# Reshaping a minibinder for an acyl carrier protein

The target is an acyl carrier protein from Paludisphaera, with this sequence: MIQSKTAANDFDGAMSAVSELIRTVSEKARTKVITPGTLLLEDLALDSLDMVRVVMLIEDRYGVSLDLDVVAEMKSVDDVARSLVQQSRSAA

The starting design is a helical minibinder of 94 residues: SRRERRRERRREVNQESLEEILGKGNKEILRKIFDELRRIYRNALDRSEEAIEQEIENIIKSLPGLSDELKIFIELLLDFVVDLAEEKKERAAA

The two are predicted to dock like this:
Amino acid sequence: MIQSKTAANDFDGAMSAVSELIRTVSEKARTKVITPGTLLLEDLALDSLDMVRVVMLIEDRYGVSLDLDVVAEMKSVDDVARSLVQQSRSAA
Amino acid sequence: SRRERRRERRREVNQESLEEILGKGNKEILRKIFDELRRIYRNALDRSEEAIEQEIENIIKSLPGLSDELKIFIELLLDFVVDLAEEKKERAAA
Repeated sequence: MIQSKTAANDFDGAMSAVSELIRTVSEKARTKVITPGTLLLEDLALDSLDMVRVVMLIEDRYGVSLDLDVVAEMKSVDDVARSLVQQSRSAA
Repeated sequence: SRRERRRERRREVNQESLEEILGKGNKEILRKIFDELRRIYRNALDRSEEAIEQEIENIIKSLPGLSDELKIFIELLLDFVVDLAEEKKERAAA
């Protein structure tokens, strides 16, 4: 088992957190299977408004700040989870 | 209610990625709006719903001459903060 010293910052935890927040934001996403390769727009129908909502919830819950330019380049759920891990480690 | 009417307008707006919205050239204004959303949400427990709605109306009145599409997007973002603030208050009350 390989785990970061900042336990809240590992990829599996971030995937779970991001998936929960996506389902909070999107009624359509609640019935869908979410995996790291799941596409935000094409698979989950998360438009720009939905993505800002997800980002605000992440920032509030985890005390991080995500640049909108970086968020705009995200295509898959794992892109979001990786950014959360990176920002959580930087905030430490 | 205002949220219901804005949700109906949301269904009328083309779905666009955030990359597409930012590519329309108003990044600085959008960053300022995002900062206002963060501030309103952070302070939500200290404000009534009416006060939050007034802050949102003031922000909307202060918007420069934006395209109709971008203005609608910003209005929907600001209206979303009412939903988030309500959820935050419900969690705090539980």

The site is mostly helical. One stretch of the target presents hydrophobic Leu49, Val52, Met56 and Leu57 among polar Asp47, Ser48, Asp50, Arg53, Glu59 and Asp60. A second runs from Leu66 to Glu73 and includes Leu68, Asp69, Val71 and Ala72. The binder meets them mainly with its second, third and fifth helices.

All structures and binding effects here are computed, not measured. Each mutant is compared with the parent sequence, meaning the best design so far. Swaps are always in the binder, and the residues they contact belong to the target.

## 1. Glu19 to Lys

What Glu19 to Lys does, basically, is leave predicted binding about as it was. On helix 2, the glutamate only grazes target Ala72, while lysine packs against Ala72 and Glu73 and forms a salt bridge with the latter. The charges match, but exposed salt bridges often earn little because water competes for both partners. The swap is not kept.

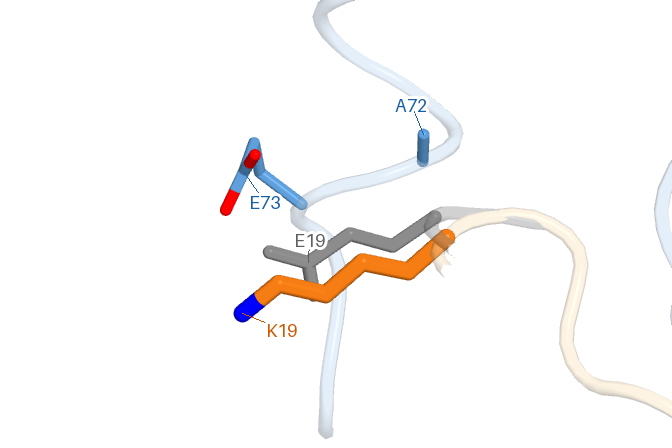
Glu19 to Lys near target Ala72 and Glu73, with the old side chain gray, the new one orange and target residues blue. Dashes in these pictures mark polar contacts in a single prediction; a bond that most other predictions lack is treated as absent in the text.

## 2. Arg31 to Tyr

The predicted binding outcome for Arg31 to Tyr is a wash. This helix 3 position trades a salt bridge with target Asp69 for a hydrogen bond to it, plus packing against Leu68. Contacts with target Leu49 and Asp47 lapse elsewhere. Gains and losses may cancel, and Arg31 stays.

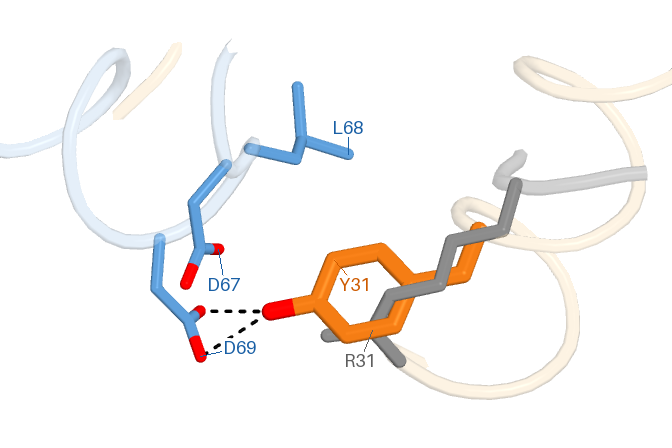
Arg31 to Tyr beside target Asp67, Leu68 and Asp69.

## 3. Leu30 to Met

In silico, Leu30 to Met should hardly alter affinity. Both side chains only brush target Leu68 from helix 3, so methionine's extra reach finds no apparent use. The parent sequence stands.

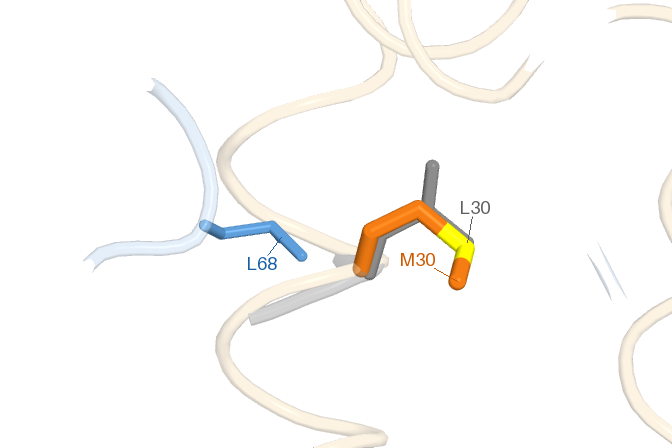
Leu30 to Met near target Leu68.

## 4. Ile21 to Val

Ile21 to Val leaves the design an equally good binder, as far as the prediction can tell. This helix 2 residue is at the fringe of target Ser48 either way, so trimming a carbon probably removes little. Ile21 is retained.

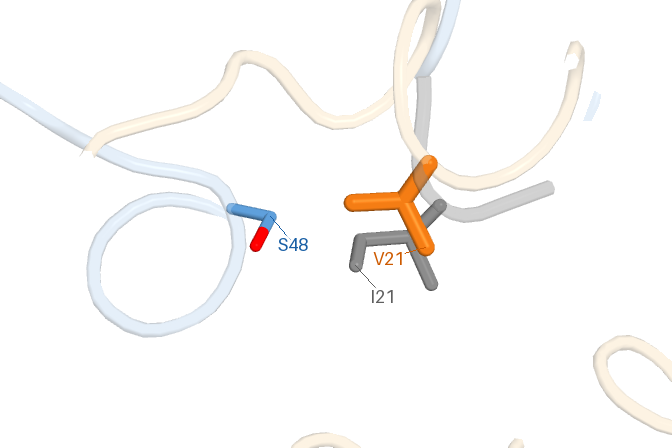
Ile21 to Val near target Ser48.

## 5. Leu84 to Met

The Leu84 to Met mutant is set against the parent sequence, and its predicted binding is superior. From helix 5, leucine packs only against target Met56, whereas methionine also reaches Arg53 and Leu57. A longer, unbranched side chain plausibly fits this patch better. Elsewhere, binder Arg42 gains a hydrogen bond to the backbone of target Val64, and Gln15 leaves target Asp47. This mutant becomes the parent sequence.

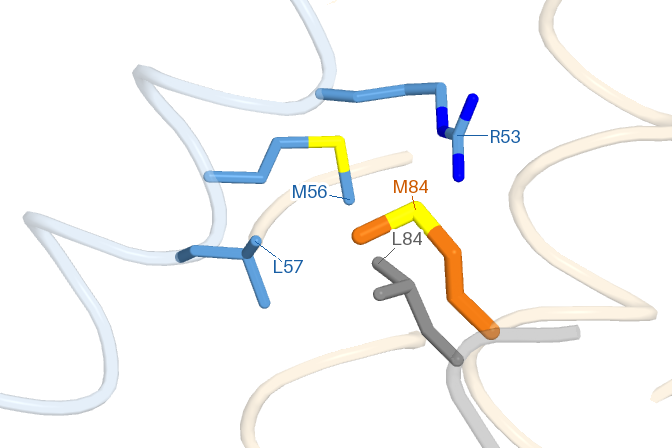
Leu84 to Met with target Arg53, Met56 and Leu57.

## 6. Leu22 to Ile, Lys27 to Asn, Phe34 to Leu, Leu77 to Ile

These swaps appear to impair modelled binding severely. Ile22 loses target Ala72, Ile77 loses Leu49, and Asn27 reduces a salt bridge with Asp69 to a hydrogen bond and packing. Leu34 keeps its partners, but binder Leu37 and Tyr41 come away from target Met56. Thinner hydrophobic coverage is a likely cause, though no single swap can be blamed. None is kept.

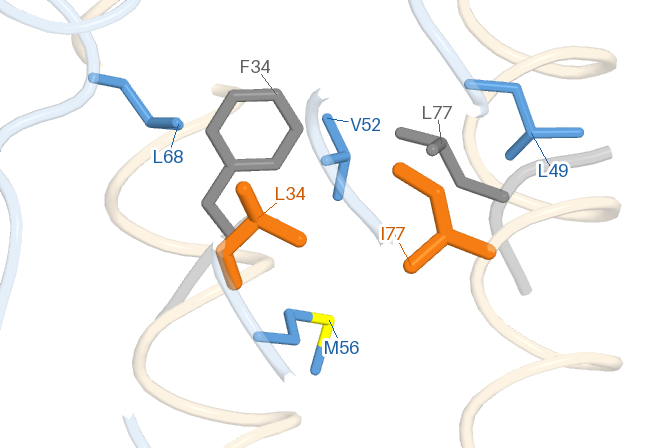
Phe34 to Leu and Leu77 to Ile with target Leu49, Val52, Met56 and Leu68.

## 7. Glu16 to Thr, Leu18 to Trp, Arg38 to Phe, Phe73 to Met

What this set does, basically, is sharply reduce predicted binding. Loop residue Thr16 loses the hydrogen bonds to target Ser48, and Met73 loses its packing there. Bulky Trp18 exchanges target Leu68 for Met51. On helix 3, Phe38 lies against Met56, Glu59 and Asp60, but cannot reproduce arginine's salt bridge to Glu59 or its hydrogen bond to the Leu66 backbone. Added packing seems a poor substitute for these polar links, and the mutant is dropped.

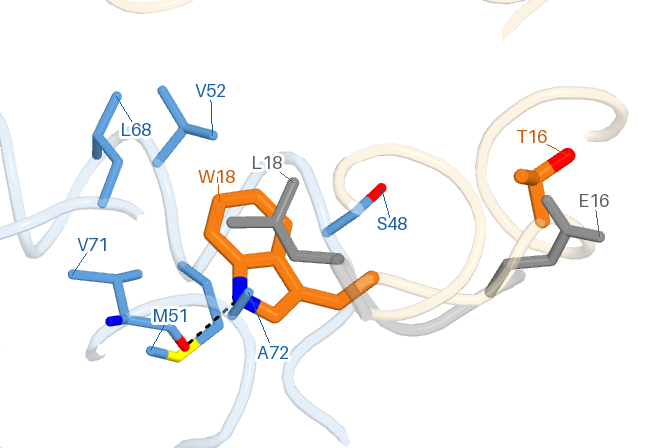
Leu18 to Trp and Glu16 to Thr with target Ser48, Met51, Val52, Leu68, Val71 and Ala72.

## 8. Arg3 to Leu, Glu19 to Leu, Lys27 to Glu, Leu30 to Val

The predicted outcome here, relative to the parent sequence, is a loss. Position 3 has no lasting target contact, and position 30 remains marginal. Leu19 keeps target Ala72 but forfeits the salt bridge Glu19 makes with Lys75 in this parent. Glu27 puts a negative charge beside target Asp69, turning attraction into repulsion. These charge changes are the likeliest culprits, and the parent is unchanged.

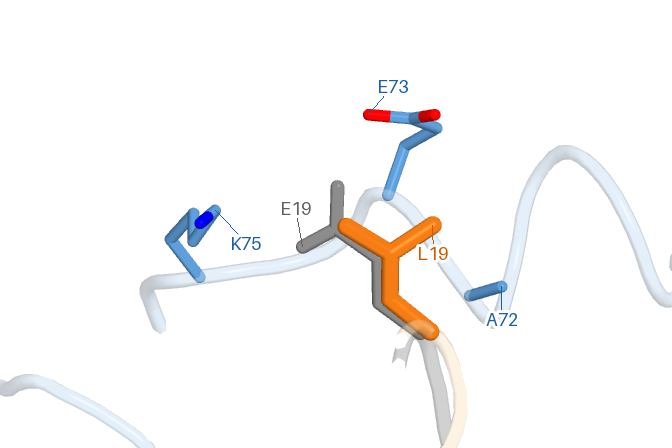
Glu19 to Leu near target Ala72, Glu73 and Lys75.

## 9. Glu19 to Lys, Phe34 to Met, Phe73 to Trp, Leu76 to Thr

In silico, this combination should raise affinity. On helix 5, Trp73 keeps target Ser48 and Leu49, reaches Val52 and adds a hydrogen bond to Ser48, as its ring NH allows. Flexible Met34 on helix 3 adds Met56 to its packing against Val52 and Leu68. Thr76 still touches Leu49, and Lys19 pairs with Glu73. Since Lys19 was neutral alone, the other swaps may matter more, but they are not separated. All are carried forward.

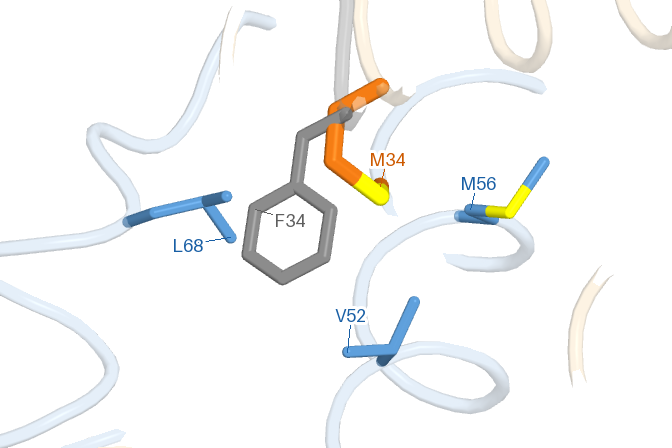
Phe34 to Met with target Val52, Met56 and Leu68.

## 10. Arg10 to Gly, Leu18 to Phe, Leu77 to Thr

These swaps leave the design a much weaker binder in the model. Gly10 gives up helix 1's salt bridges to target Asp47 and Asp50, and glycine also tends to destabilize helices. Smaller, more polar Thr77 loses Leu49. Phe18 adds contact with Leu68, but any benefit is evidently outweighed. The mutant is discarded.

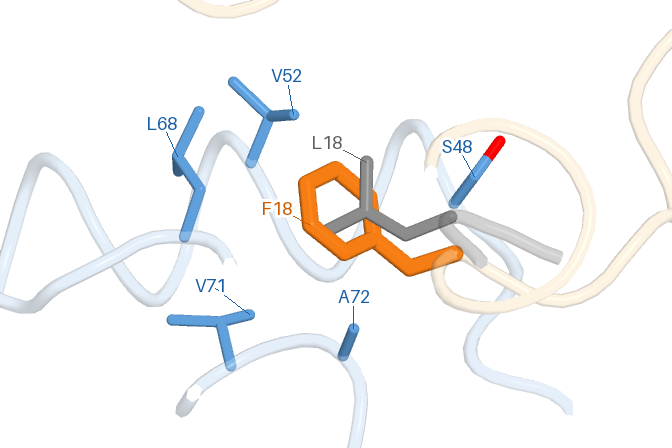
Leu18 to Phe with target Ser48, Val52, Leu68, Val71 and Ala72.

## 11. Arg10 to Phe, Glu16 to Asp, Arg38 to Gln, Phe80 to Pro

Set against the parent sequence, this mutant's predicted binding is far inferior. Phe10 trades its salt bridges for packing against target Leu49, and Asp16 loses the hydrogen bond to Ser48. Gln38 hydrogen bonds to Glu59 and the Met56 backbone, without arginine's charge or its link to Leu66. Pro80 loses Leu49 and may distort helix 5, since proline lacks a backbone NH. Several binder residues also withdraw from target Met56. Nothing is kept.

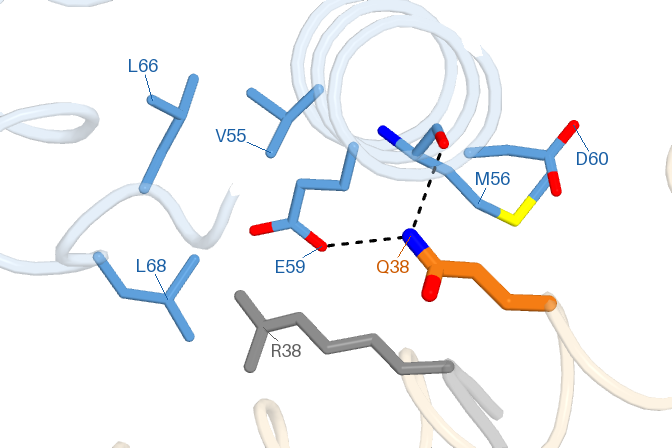
Arg38 to Gln among target Val55, Met56, Glu59, Asp60, Leu66 and Leu68.

## 12. Arg10 to Met, Ile21 to Val, Arg38 to Asn, Leu77 to Ala

This group appears to impair predicted binding. Met10 packs against target Leu49 but makes no salt bridges, and short Asn38 manages only a hydrogen bond to Glu59. Ala77 leaves Val52 and scarcely reaches Leu49, while binder Leu18 loses Val52 and Ala72. Val21 was harmless alone, so suspicion falls on the other swaps. The parent sequence stays.

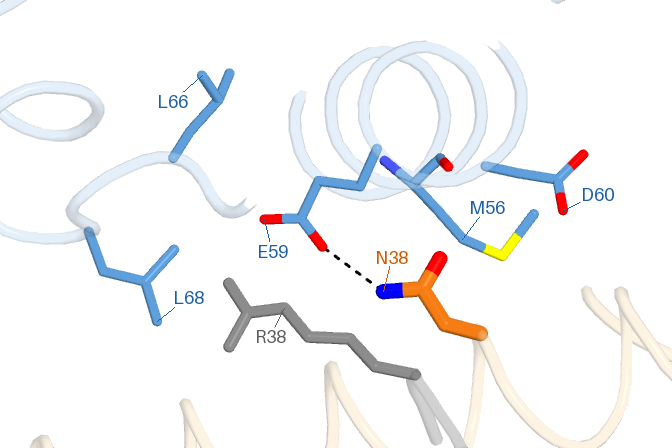
Arg38 to Asn among target Met56, Glu59, Asp60, Leu66 and Leu68.

## 13. Leu18 to Ile, Lys19 to Asn, Met34 to Val, Arg38 to Asn

What these swaps do, basically, is cut predicted binding heavily. Ile18 loses target Val52 and Val71, and Val34 is left skimming the surface that methionine packed against. Both branch next to the backbone, which limits their reach. Asn19 and Asn38 give up salt bridges to Glu73 and Glu59. Packing and charge pairing probably suffer together, and the mutant is set aside.

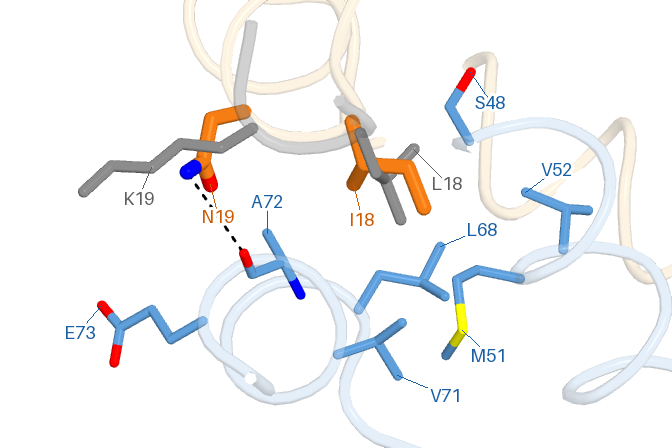
Leu18 to Ile and Lys19 to Asn with target Ser48, Met51, Val52, Leu68, Val71, Ala72 and Glu73.

## 14. Glu16 to Asn, Arg31 to Phe, Arg38 to His, Leu77 to Met

The predicted outcome for this mutant is a large loss. The model cannot place it reliably on the target, so its new contacts are unknown. In the parent, these positions hold target Ser48, Asp69, Glu59, Leu66, Leu49 and Val52. Removing two arginines that face acidic residues is one possible cause. The swaps are not adopted.

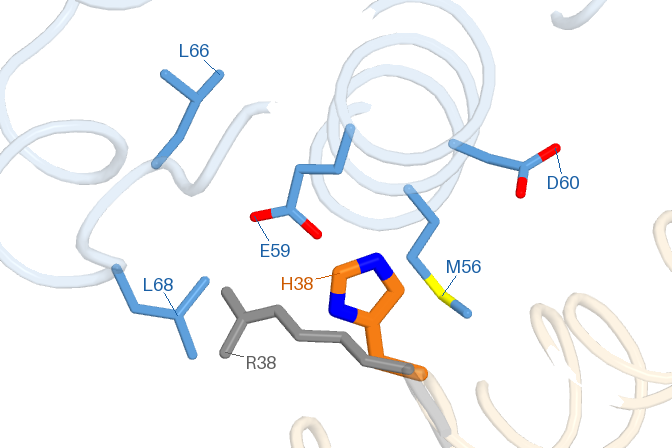
Arg38 to His, laid onto the earlier design's pose, near target Met56, Glu59, Asp60, Leu66 and Leu68.

## 15. Leu18 to Met, Arg31 to Tyr, Trp73 to Met, Val81 to Asn

In silico, these swaps should greatly lower affinity. Again no trustworthy bound arrangement emerges. Tyr31 was tolerated alone earlier, which points tentatively to the others. Met73 cannot offer tryptophan's ring or its hydrogen bond to target Ser48, and Asn81 replaces a hydrophobic partner of Met56 with a polar one. The parent sequence holds.

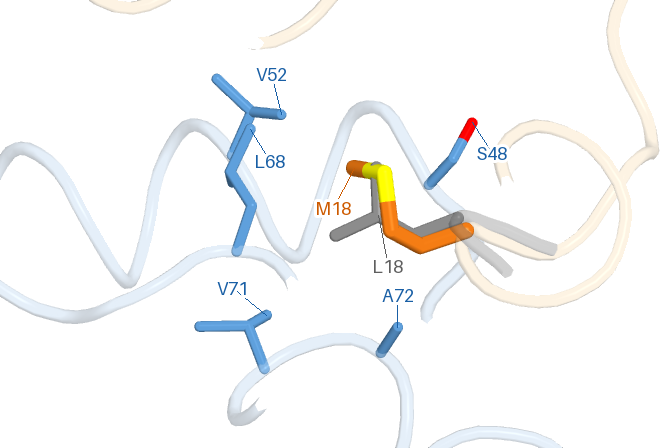
Leu18 to Met with target Ser48, Val52, Leu68, Val71 and Ala72.

## 16. Glu16 to Phe, Ser17 to Thr, Lys27 to Arg, Leu37 to Ala

This set leaves the design a stronger predicted binder. In the loop, Phe16 preserves the backbone hydrogen bond to target Ser48, and Thr17 stays peripheral. Arg27 keeps the salt bridge to Asp69 and adds packing there. Though smaller, Ala37 contacts Met56 more fully than leucine did, and binder Met84 regains Met56 too. Less bulk may let helix 3 settle closer, but the credit is shared. This is the new parent sequence.

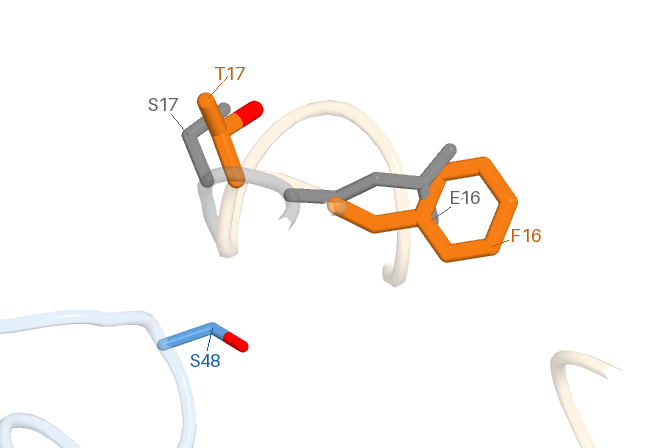
Glu16 to Phe and Ser17 to Thr near target Ser48.

## 17. Lys32 to Glu, Arg47 to Glu, Thr76 to Val

This mutant's computed binding proves superior to that of the parent sequence. Binder positions 32 and 47 make no sustained target contact before or after. Val76 packs against target Leu49 as threonine did, with a methyl replacing the hydroxyl, which may better suit a hydrophobic partner. The unchanged contacts do not explain the gain. All three swaps are kept.

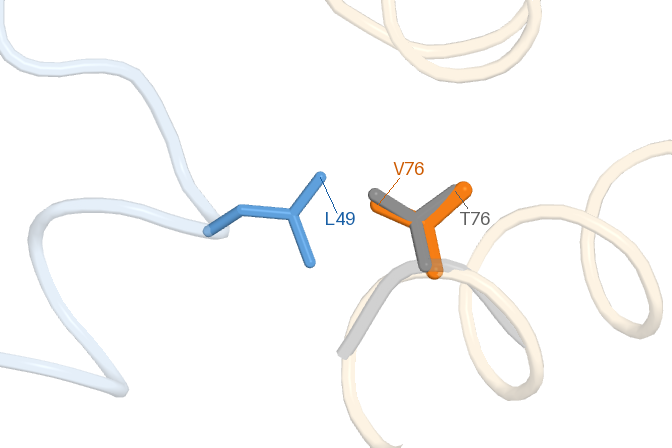
Thr76 to Val beside target Leu49.

## 18. Gln15 to Gly, Ile21 to Ala, Met34 to Leu, Phe80 to Tyr

These swaps appear to have little effect on predicted binding. Gly15 and Ala21 make no steady target contact, and Tyr80 packs against target Arg53 as phenylalanine did. Leu34 keeps Leu68 but loses Val52 and Met56. New contacts elsewhere, such as binder Arg38 with target Leu68, may compensate. The parent sequence is retained.

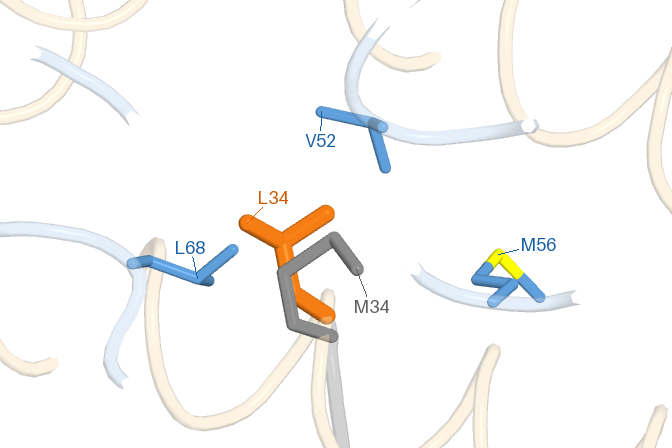
Met34 to Leu with target Val52, Met56 and Leu68.

## The resulting design

The best design overall is mutant 17, which accumulates the swaps of mutants 5, 9, 16 and 17. It is predicted to bind far better than the start, with a confidently modelled interface.

Its sequence is: SRRERRRERRREVNQFTLKEILGKGNREILREIMDEARRIYRNALDESEEAIEQEIENIIKSLPGLSDELKIWIEVLLDFVVDMAEEKKERAAA

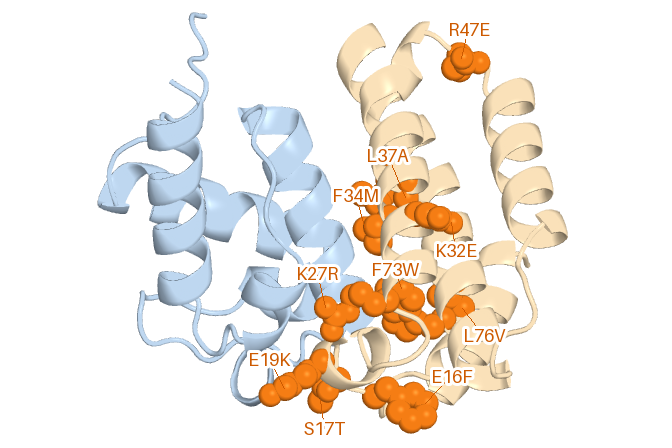
The whole final complex, with the target pale blue, the binder pale orange and side chains that differ from the start as orange spheres.

## What this target wants

The predictions favor close hydrophobic packing across the middle of the site. Binder Leu18, Leu22 and Met34 cover target Val52, Leu68, Val71 and Ala72, while Trp73, Val76 and Leu77 cover Leu49, with Trp73 also hydrogen bonding to Ser48. Around target Arg53, Met56 and Leu57, they favor small Ala37, aromatic side chains at 41 and 80, Val81 and long, flexible Met84. Only the Met84 gain is isolated by a single swap.

At the acidic rim, they favor positive binder residues: Arg10 for target Asp47 and Asp50, Arg27 for Asp69, Arg38 for Glu59 and Lys88 for Asp60. Lys19 pairs with Glu73 but seems optional, and binder positions 21, 30 and 31 tolerate the single swaps tried.

Every mutant that replaces Arg10, Leu18, Arg38 or Leu77 has weaker predicted binding, though always alongside other swaps, so these are best left alone. The predictions also argue against a negative charge facing target Asp69, a stubby valine at binder position 34, and proline within helix 5.